A minibinder against a TIGR00288 family protein

The binder covered a mostly helical surface of a TIGR00288 family protein from Pseudonocardiaceae. Hydrophobic side chains ran through this surface, with charged residues along its margins and a loop at one end. The starting binder was a helical protein of 75 residues that contacted the target mainly through its first and third helices. All structures and binding effects described here were inferred by computation, and none was observed experimentally.

Target sequence (possibly one domain of the protein): MDHARRRAAVVTTDESAELAESEAVRMVRAAEARRSPWSREIGSRGEQVALLIDFENLVLGASASLPDRAEPVPAKALTWLCRAYGSTTIRRAYADWADQRFGRYQQALERDGVDLVQIGHGPSRKNGADIRMTVDAMETLIIHPSVEAFVLVSGDSDFSPLVSKLREFGKHVIGVGAETAASARLVAVCSEYKLFLRTNSCPC

Starting binder sequence: RKKVFNELFLLLFELWHILSSMDKKAGELFEKLKEKYFGDGDFENLSDEEIFKKFREFLKEFLKEFEEELEEEEQ

Predicted structure:
């Protein structure tokens, strides 16, 4: 087998869950089972969801949490989480897919219906994914006004201004990330923040 | 009609503000291109479809040029 802070965030983990498949999939499903009343209201109205995945942050954050044999949260688990909030209109993952660390996941992501957005960088990469995701999210406010929930998979505090603004526009913002990668600032501004469960317990 | 104009102006301002906080050069590029695409600012003569098309073309060019500027900074 491969999820406390006190006041900054609403964090729900089910450390008693011993899952046979990917631990990340089980951790997301356990957190989904404790959905807030807001998420139920959105789903019952048939609202739409945008899933935006900072995939490099996800992969690198999972490695930092469990550097050996770590498995990132599969896109399938993320799409299951989104169903608590409505129909998923946008599913995008952002990475330099030419980089083997991220490119090995392309087929799995595409199989799960995730659009791959190429982020090009040179050796001194800077803010490319953050800028692109910000533009895409804000464009969604105009192009897809029926999107009422944003699932942002990242722990990077650079997204805090975007999250605050989306909430000012009345949108529900759910952050998803690894505990070791999730900045307290980002967690504090999200409507909800879902953390991955730890996997150093028995394989059951 | 005014709803679309208000939403676009609010979005452009808010997006500029966010981008500038992330990267000052991104904010400067955004403002330069905003003037190119919307400098005369007469949205009342455009249909909603034309407005969305122009907005999407603006964002696409912004992303393209910003990515090119990142590449130039390597040199």
């Amino acid at each position: 087998m491969d999820h406390a802070r006190r006041r900054a965030a609403v964090v729900t983990t089910d450390e008693s869950a011993e899952l046979a498949e990917s631990e990340a999939v089980r951790m997301v499903r356990a957190a989904e089972a404790r959905r807030s009343p807001w998420s139920r209201e959105i789903g019952s109205r048939g609202e739409q969801v945008a899933l935006l995945i900072d995939f490099e942050n996800l992969v690198l954050g999972a490695s930092a949490s469990l550097p050996d044999r770590a498995e990132p949260v599969p896109a399938k688990a993320l799409t299951w989480l989104c169903r608590a909030y409505g129909s998923t209109t946008i599913r995008r993952a952002y990475a330099d897919w030419a980089d083997q660390r991220f490119g090995r996941y392309q087929q799995a992501l595409e199989r799960d219906g995730v659009d791959l957005v190429q982020i090009g960088h040179g050796p001194s990469r800077k803010n490319g994914a953050d800028i692109r995701m910000t533009v895409d999210a804000m464009e969604t406010l105009i192009i897809h006004p029926s999107v009422e929930a944003f699932v942002l998979v990242s722990g990077d505090s650079d997204f805090s201004p975007l999250v605050s603004k989306l909430r000012e526009f009345g949108k529900h913002v759910i952050g998803v990330g690894a505990e070791t990668a999730a900045s307290a600032r980002l967690v504090a501004v999200c409507s909800e923040y879902k953390l991955f469960l730890r996997t150093n317990s028995c394989p059951c | 009609r005014k709803k679309v104009f208000n939403e676009l102006f609010l979005l452009l301002f808010e997006l500029w503000h966010i981008l500038s906080s992330m990267d000052k050069k991104a904010g400067e590029l955004f403002e330069k291109l905003k003037e190119k695409y919307f400098g005369d600012g007469d949205f009342e003569n455009l249909s909603d479809e034309e407005i969305f098309k122009k907005f999407r073309e603006f964002l696409k060019e912004f992303l393209k040029e910003f990515e090119e500027e990142l590449e130039e900074e390597e040199q």

Each variant was built from, and compared with, the parent sequence, meaning the best design up to that point. All replacements were in the binder, and every residue numbered above 75 belongs to the target.

1. With L59W, L63M and F66M, the predicted affinity for the target was far lower than that of the parent sequence. These helix 3 positions had covered one stretch of the target: L59 lay against V135 and E139, L63 against R132 and V135, and F66 against I131. The variant could not be placed reliably on the target, so its contacts were unknown. The bulky tryptophan may have crowded the interface, but its effect could not be separated from those of the methionines.

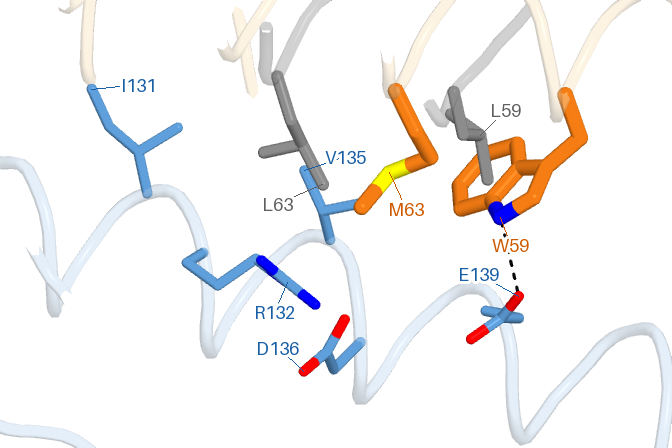
L59W and L63M beside target I131, R132, V135, D136 and E139, with old side chains in gray, new ones in orange and target residues in blue, as in all close-ups. The close-ups each come from a single predicted structure, whose polar contacts are dashed; only those that persist from model to model count as bonds in the text.

2. Following F62M and F66V, the target was expected to be bound far more weakly than by the parent sequence. In helix 3, F62 had covered I131 and V135, and F66 had also rested on I131. M62 made no persistent contact with the target, and V66 only grazed I131. Both new residues were hydrophobic, which suggested that this patch also needed the breadth and reach of an aromatic ring at one or both positions.

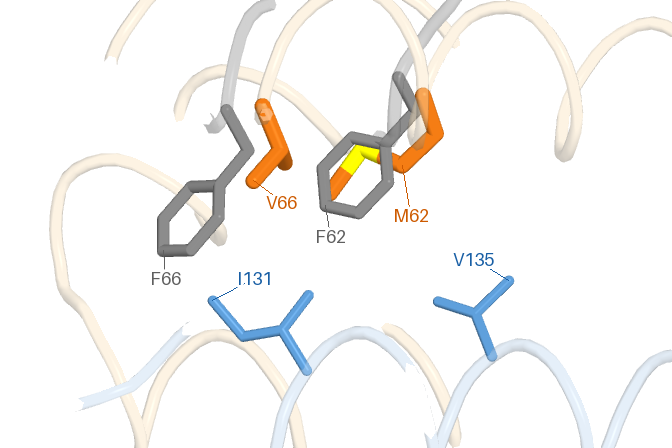
F62M and F66V beside target I131 and V135.

3. Compared with the parent sequence, the binder carrying L11N showed a loss of predicted affinity. L11, in helix 1, had nestled against M138 and I142, whereas N11 lay against I142 and F169. Elsewhere, L15 lost V135 and F55 gained I143. An amide is costly to remove from water unless it finds hydrogen-bonding partners, and these nonpolar target side chains offered it little, which probably explained the loss.

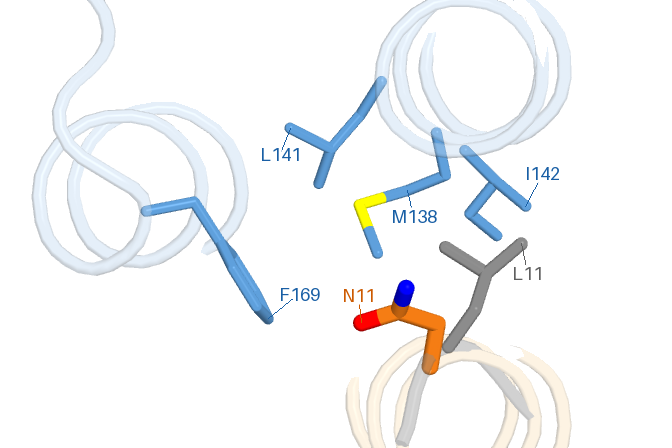
L11N beside target M138, L141, I142 and F169.

4. For M22S against the parent sequence, the advantage in modelled binding went to the parent. M22, at the end of helix 1, had stretched across D130, I131 and T134 and formed a backbone hydrogen bond with N127. S22 only brushed D130 and I131, the hydrogen bond disappeared, and neighboring L19 lost T134. Serine was apparently too short to fill the space and hold this end of the helix against the target.

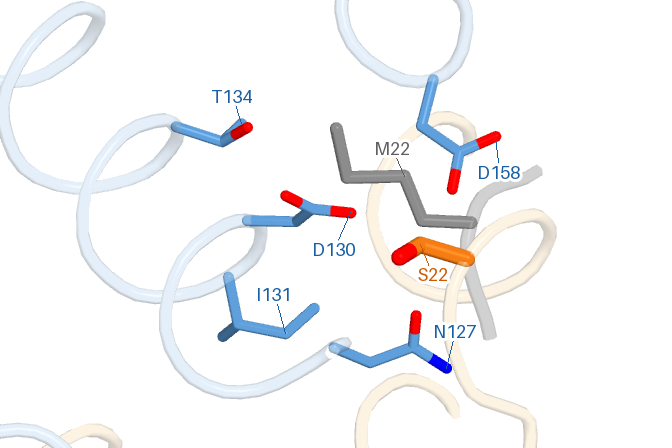
M22S beside target N127, D130, I131, T134 and D158.

5. The variant with E7M and I18S had a predicted affinity far below that of the parent sequence. Both positions were in helix 1, where E7 had scarcely reached I142 but I18 had been enclosed by T134, M138, L162 and K165. No dependable bound structure emerged. Putting a small polar residue in the largely hydrophobic site of I18 was the likelier cause, although that replacement was not tested alone.

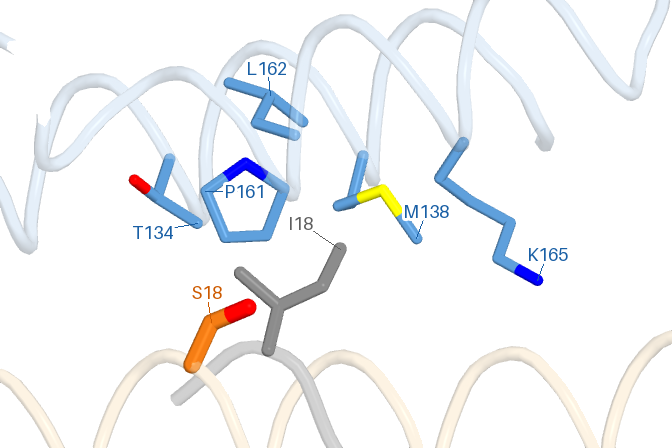
I18S beside target T134, M138, P161, L162 and K165.

6. After L10I, L11Y and R56E, the target was predicted to be held less well than by the parent sequence. In helix 1, I10 kept only a trace of the contact L10 had made with F169. Y11 retained I142 and exchanged M138 for L141 and F169, while L15 lost V135. In helix 3, E56 still touched I143, but the salt bridge from R56 to E139 gave way to a close approach of negative charges. Repulsion and altered packing were both plausible causes.

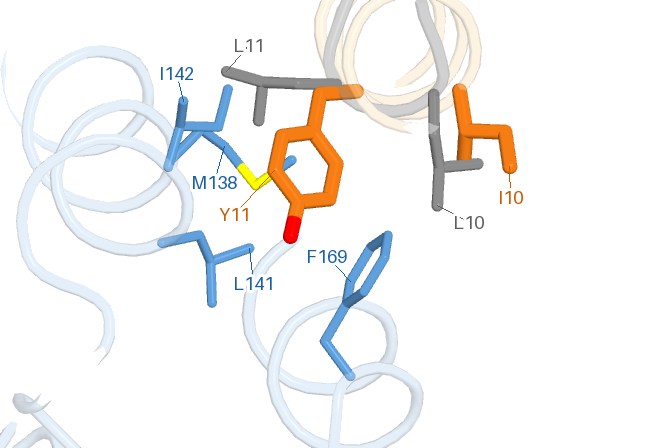
L11Y and L10I beside target M138, L141, I142 and F169.

7. Relative to the parent sequence, the binder carrying L11Y, L63E and L70E lost computed affinity. Y11 again left M138, this time lying against I142 and F169. In helix 3, E63 kept the leucine's contacts with R132 and V135 and formed a salt bridge with R132, but it also came near the negatively charged D136. L70 had only skimmed K126 and G128, whereas E70 paired with R125. The new salt bridges seemingly did not make up for the tyrosine, for placing a carboxylate beside V135 and D136, or for both.

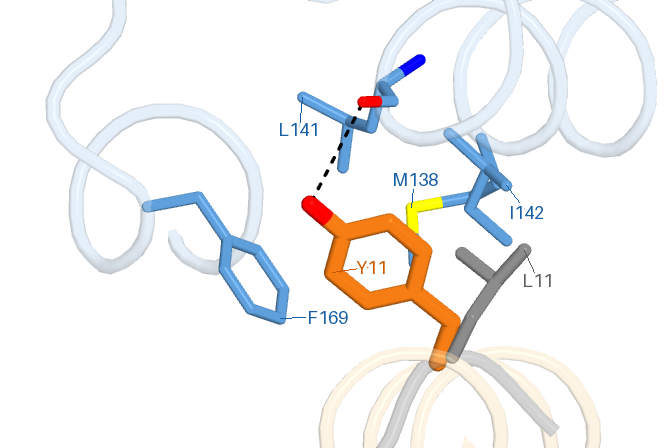
L11Y beside target M138, L141, I142 and F169.

8. D23N and the parent sequence were roughly tied in predicted binding. Position 23 lay in the loop after helix 1, and both aspartate and asparagine made only glancing contact with N127 and I131. The replacement removed a charge while preserving size and shape, so that charge appeared to matter little. The parent sequence was retained.

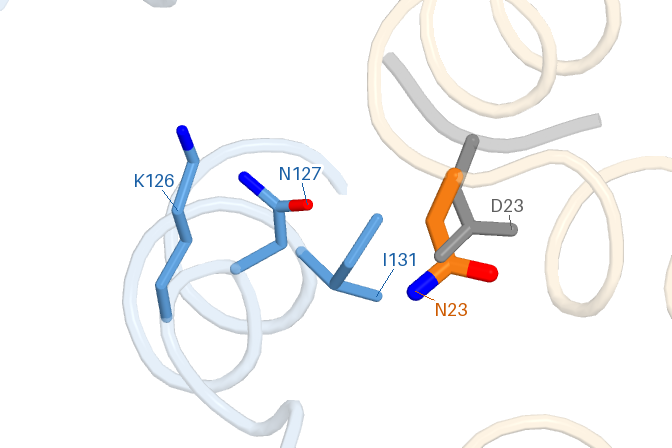
D23N beside target K126, N127 and I131.

9. With E14S, S21K and L59I, the modelled affinity was about the same as that of the parent sequence, which was again retained. In helix 1, S14 still touched K165 but lost the glutamate's salt bridge to it and the contact with F169. K21 settled against P161, which the shorter S21 had hardly reached. In helix 3, I59 kept V135 but lost E139. Either these changes offset one another, or the lost contacts had contributed little.

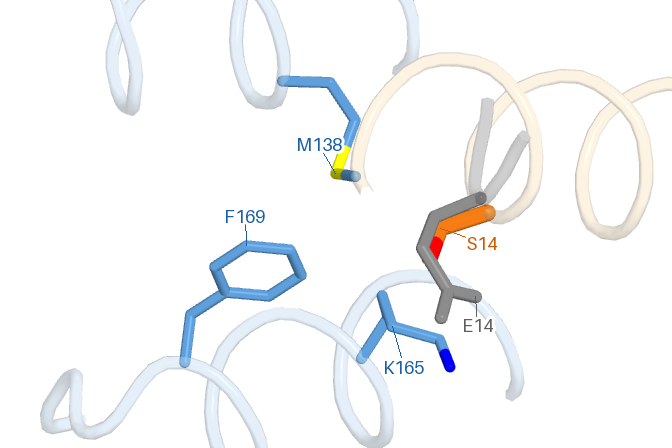
E14S beside target M138, K165 and F169.

10. Following E14K and E74D, weaker binding was expected than with the parent sequence. K14 still lay against K165 and F169 and formed a salt bridge with E168, but it put a positive charge next to K165, the former partner of E14. L11 gained a contact with L141. In the binder's C-terminal tail, D74 stayed against G122 and P123 but lost the hydrogen bond from E74 to the G122 backbone. Since the preceding variant had tolerated a neutral residue at position 14, repulsion from K165 was a reasonable explanation, though the tail may have contributed.

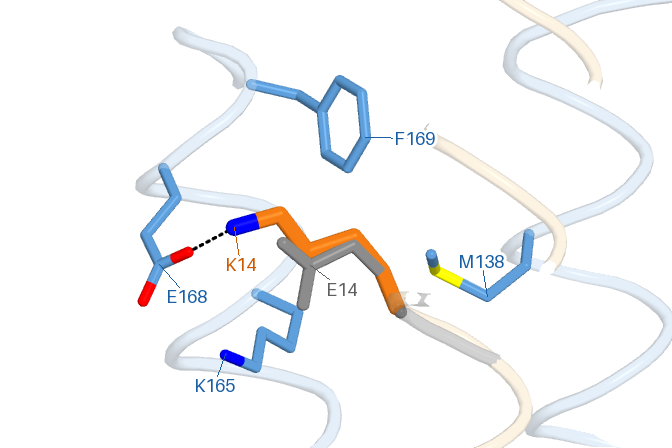
E14K beside target M138, K165, E168 and F169.

11. In comparison to the parent sequence, the binder carrying L10Y, F62R and E73Y showed a large loss of predicted affinity. L10 had contacted F169 and F62 had covered I131 and V135, while E73, at the end of helix 3, had made no lasting contact. The variant's position on the target was too uncertain to assign new contacts. A charged arginine would be poorly suited to the nonpolar surface under F62, making it the most plausible cause, but it was not isolated.

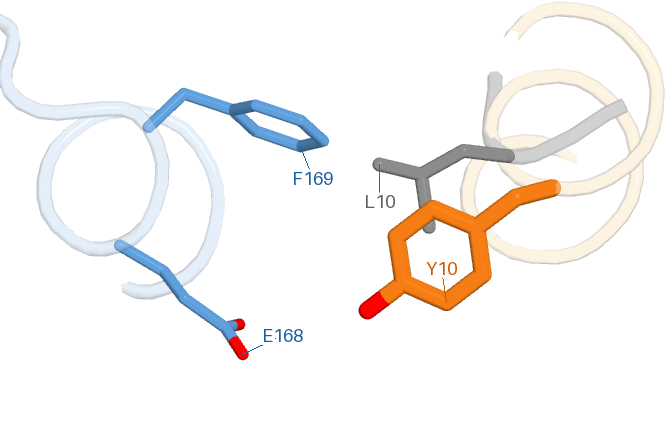
L10Y beside target E168 and F169.

12. Between F66Y and the parent sequence, the advantage in computed binding went to the variant, which became the new parent sequence. Y66 rested on I131 just as F66 had, so the contacts did not explain the gain. Tyrosine preserved the aromatic ring, unlike the methionine and valine tried earlier in combinations, and added a hydroxyl group that may have suited a partly exposed position.

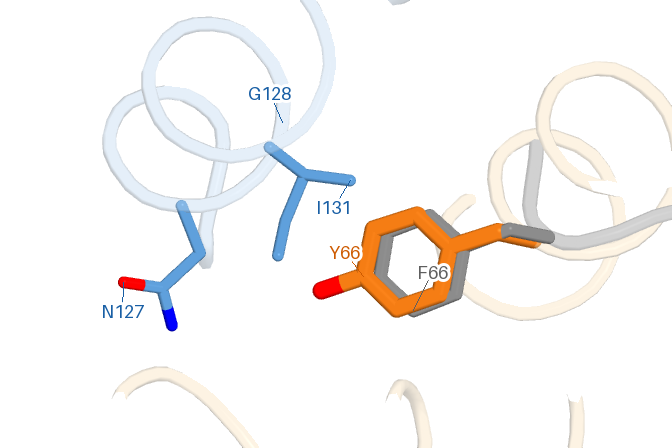
F66Y beside target N127, G128 and I131.

13. The F55Y variant's predicted affinity was lower than that of the parent sequence. F55, in helix 3, had lain against E139, whereas Y55 lay against I142. The added hydroxyl formed no evident hydrogen bond with the target and may have forced the ring into a less favorable position. The same chemical change had thus had opposite effects at positions 55 and 66.

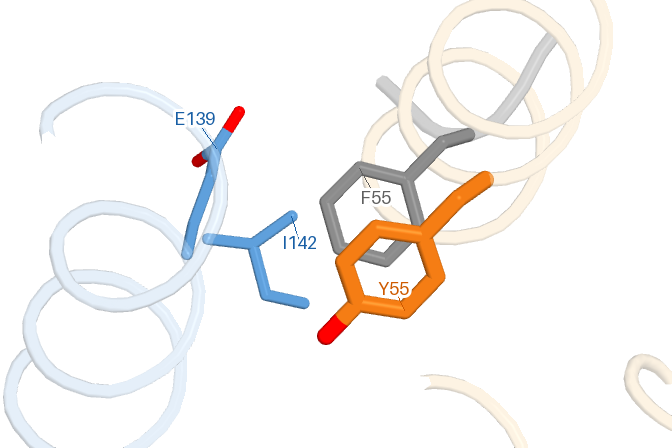
F55Y beside target E139 and I142.

14. Following E7M and L10Y, the target was predicted to be bound better than by the parent sequence, and both replacements were carried forward. Y10 kept the leucine's contact with F169 and added a hydrogen bond to K165, so its nonpolar and polar character both found partners. M7 made no consistent contact, where E7 had grazed I142, and L11 lost M138. The contacts pointed to the tyrosine, but neither replacement was tested alone. Their success together suggested that the large losses in variants 5 and 11 had come from the accompanying replacements.

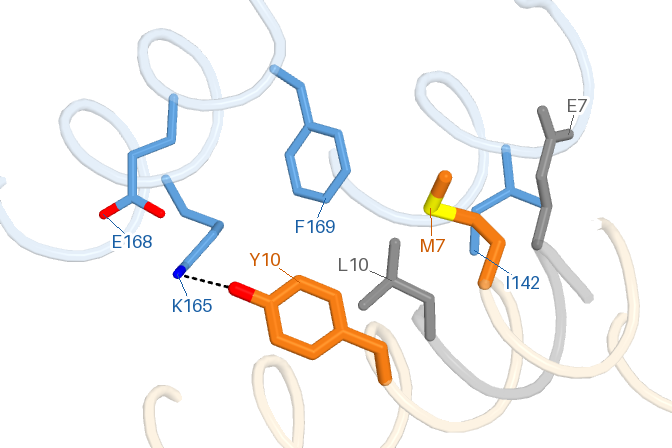
L10Y and E7M beside target I142, K165, E168 and F169.

15. Compared with the parent sequence, the binder carrying D23W suffered a large drop in modelled affinity. W23 pressed against I131, which D23 had only brushed, but L19 lost its contact with T134. Because the similarly sized asparagine had been tolerated in place of aspartate, the bulky indole may have distorted the loop or displaced the end of helix 1. The contacts alone did not account for so large a loss.

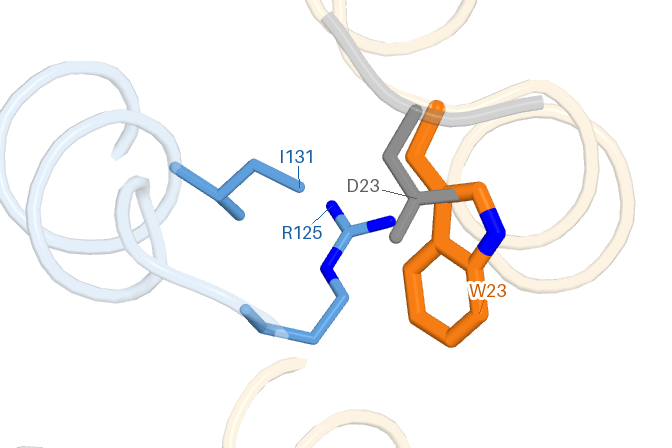
D23W beside target R125 and I131.

16. L11I against the parent sequence was approximately a tie in predicted binding, and the replacement was not kept. In this parent, L11 contacted I142 and F169. I11 retained both and also reached M138 and L141, while L15 gained T134 and V135. The site evidently accepted another branched hydrophobic residue, but the broader contact brought no clear benefit.

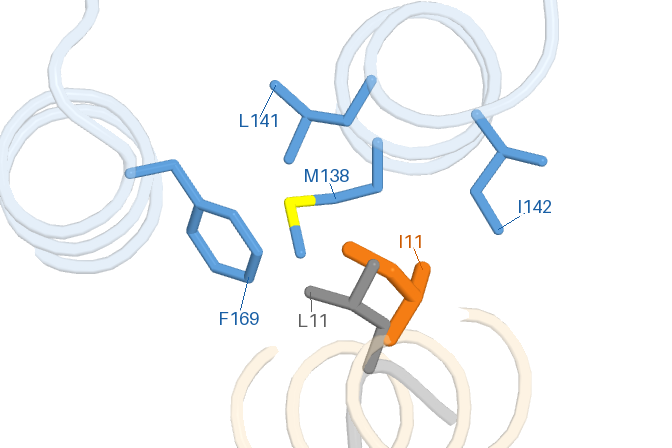
L11I beside target M138, L141, I142 and F169.

17. With E28D, L33A and E74D, the computed affinity stayed close to that of the parent sequence, which was retained. Positions 28 and 33, in helix 2, had no stable contact with the target before or after replacement. E74 had lain against H121 and G122. D74 instead ran along G122, P123 and S124, formed hydrogen bonds with S124, including its backbone, and made a salt bridge with R125. A26 gained I131, F55 gained I143, and M22 recovered its backbone hydrogen bond with N127. Polar contacts from an exposed, probably flexible tail compete with water, which may explain why these additions counted for little.

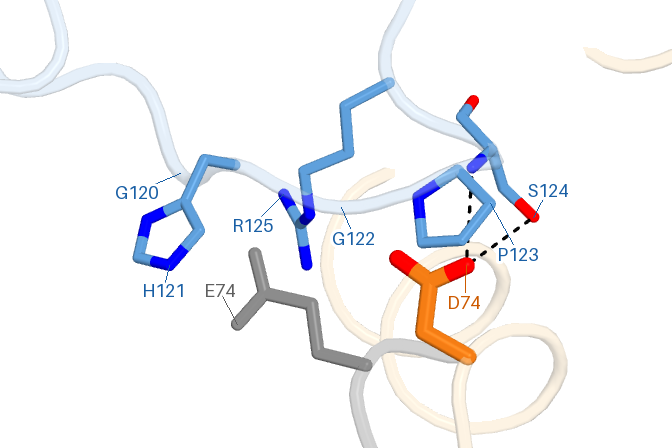
E74D beside target G120, H121, G122, P123, S124 and R125.

18. After K3P, L11V and E74D, the target was expected to be bound more tightly than by the parent sequence, and all three replacements were adopted. Position 3, at the start of helix 1, stayed clear of the target with either residue. V11 kept I142 and F169 and added M138, while L15 gained T134 and V135 and M22 recovered its backbone hydrogen bond with N127. D74 only skimmed H121, G122 and P123, loosening the contact E74 had made. The smaller valine may have let helix 1 sit more closely on the target. However, L11I had produced similar contacts without a gain, and a contribution from the proline or aspartate could not be excluded.

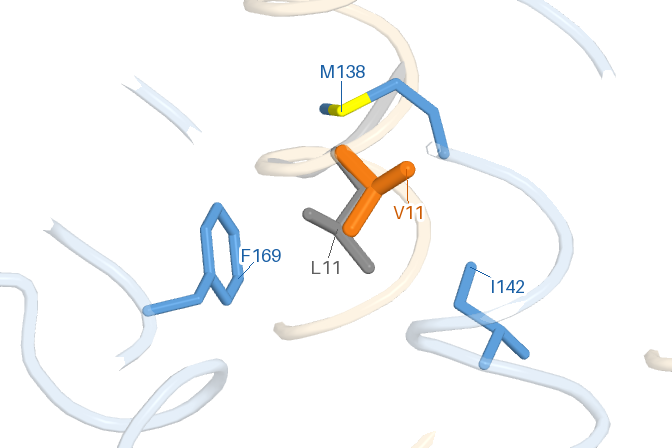
L11V beside target M138, I142 and F169, with the previous binder superimposed on the new pose.

Variant 18 was the best design overall. It differed from the starting binder by K3P, E7M, L10Y, L11V, F66Y and E74D, and its predicted binding was far better.

Final binder sequence: RKPVFNMLFYVLFELWHILSSMDKKAGELFEKLKEKYFGDGDFENLSDEEIFKKFREFLKEFLKEYEEELEEEDQ

The final interface was modelled with confidence. In it, M7 rested on I142, E14 kept its salt bridge with K165, and E67 formed one with R132. Y10 lay against F169 and R56 against I143, but their earlier polar interactions with K165 and E139, respectively, were not evident.

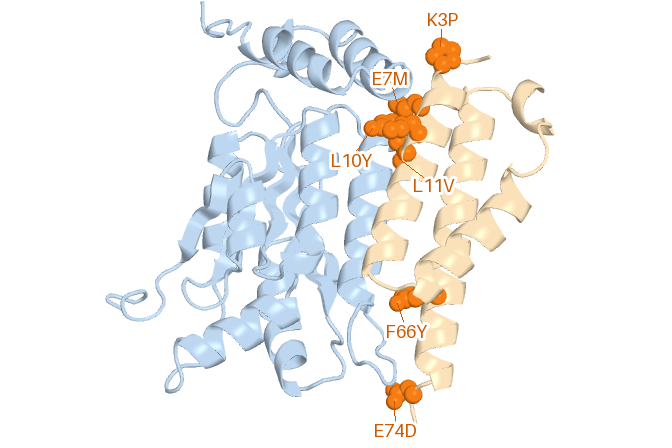
The final complex, with the target in pale blue, the binder in pale orange and the side chains that differ from the starting binder as orange spheres.

Overall, the predictions favored a binder that covered target I131, T134, V135, M138, I142 and F169 with closely fitting hydrophobic side chains. On helix 1, this meant a compact branched residue at position 11, aliphatic residues at 15, 18 and 19, and the long methionine at 22, with tyrosine at 10 favored in combination with M7. On helix 3, it meant phenylalanine at 55 and 62, tyrosine at 66, and leucine-sized residues at 59 and 63, with F52 also covering I142. The predictions disfavored asparagine at 11, serine at 22, tryptophan at 23 and tyrosine at 55. Less certainly, because the evidence came from combined replacements, they argued against tyrosine at 11, serine at 18, tryptophan at 59, loss of the ring at 62, and charges matching those of nearby K165, D136 or E139. Extra polar contacts at the margins did not reliably improve predicted binding, and preserving the hydrophobic fit appeared to matter more.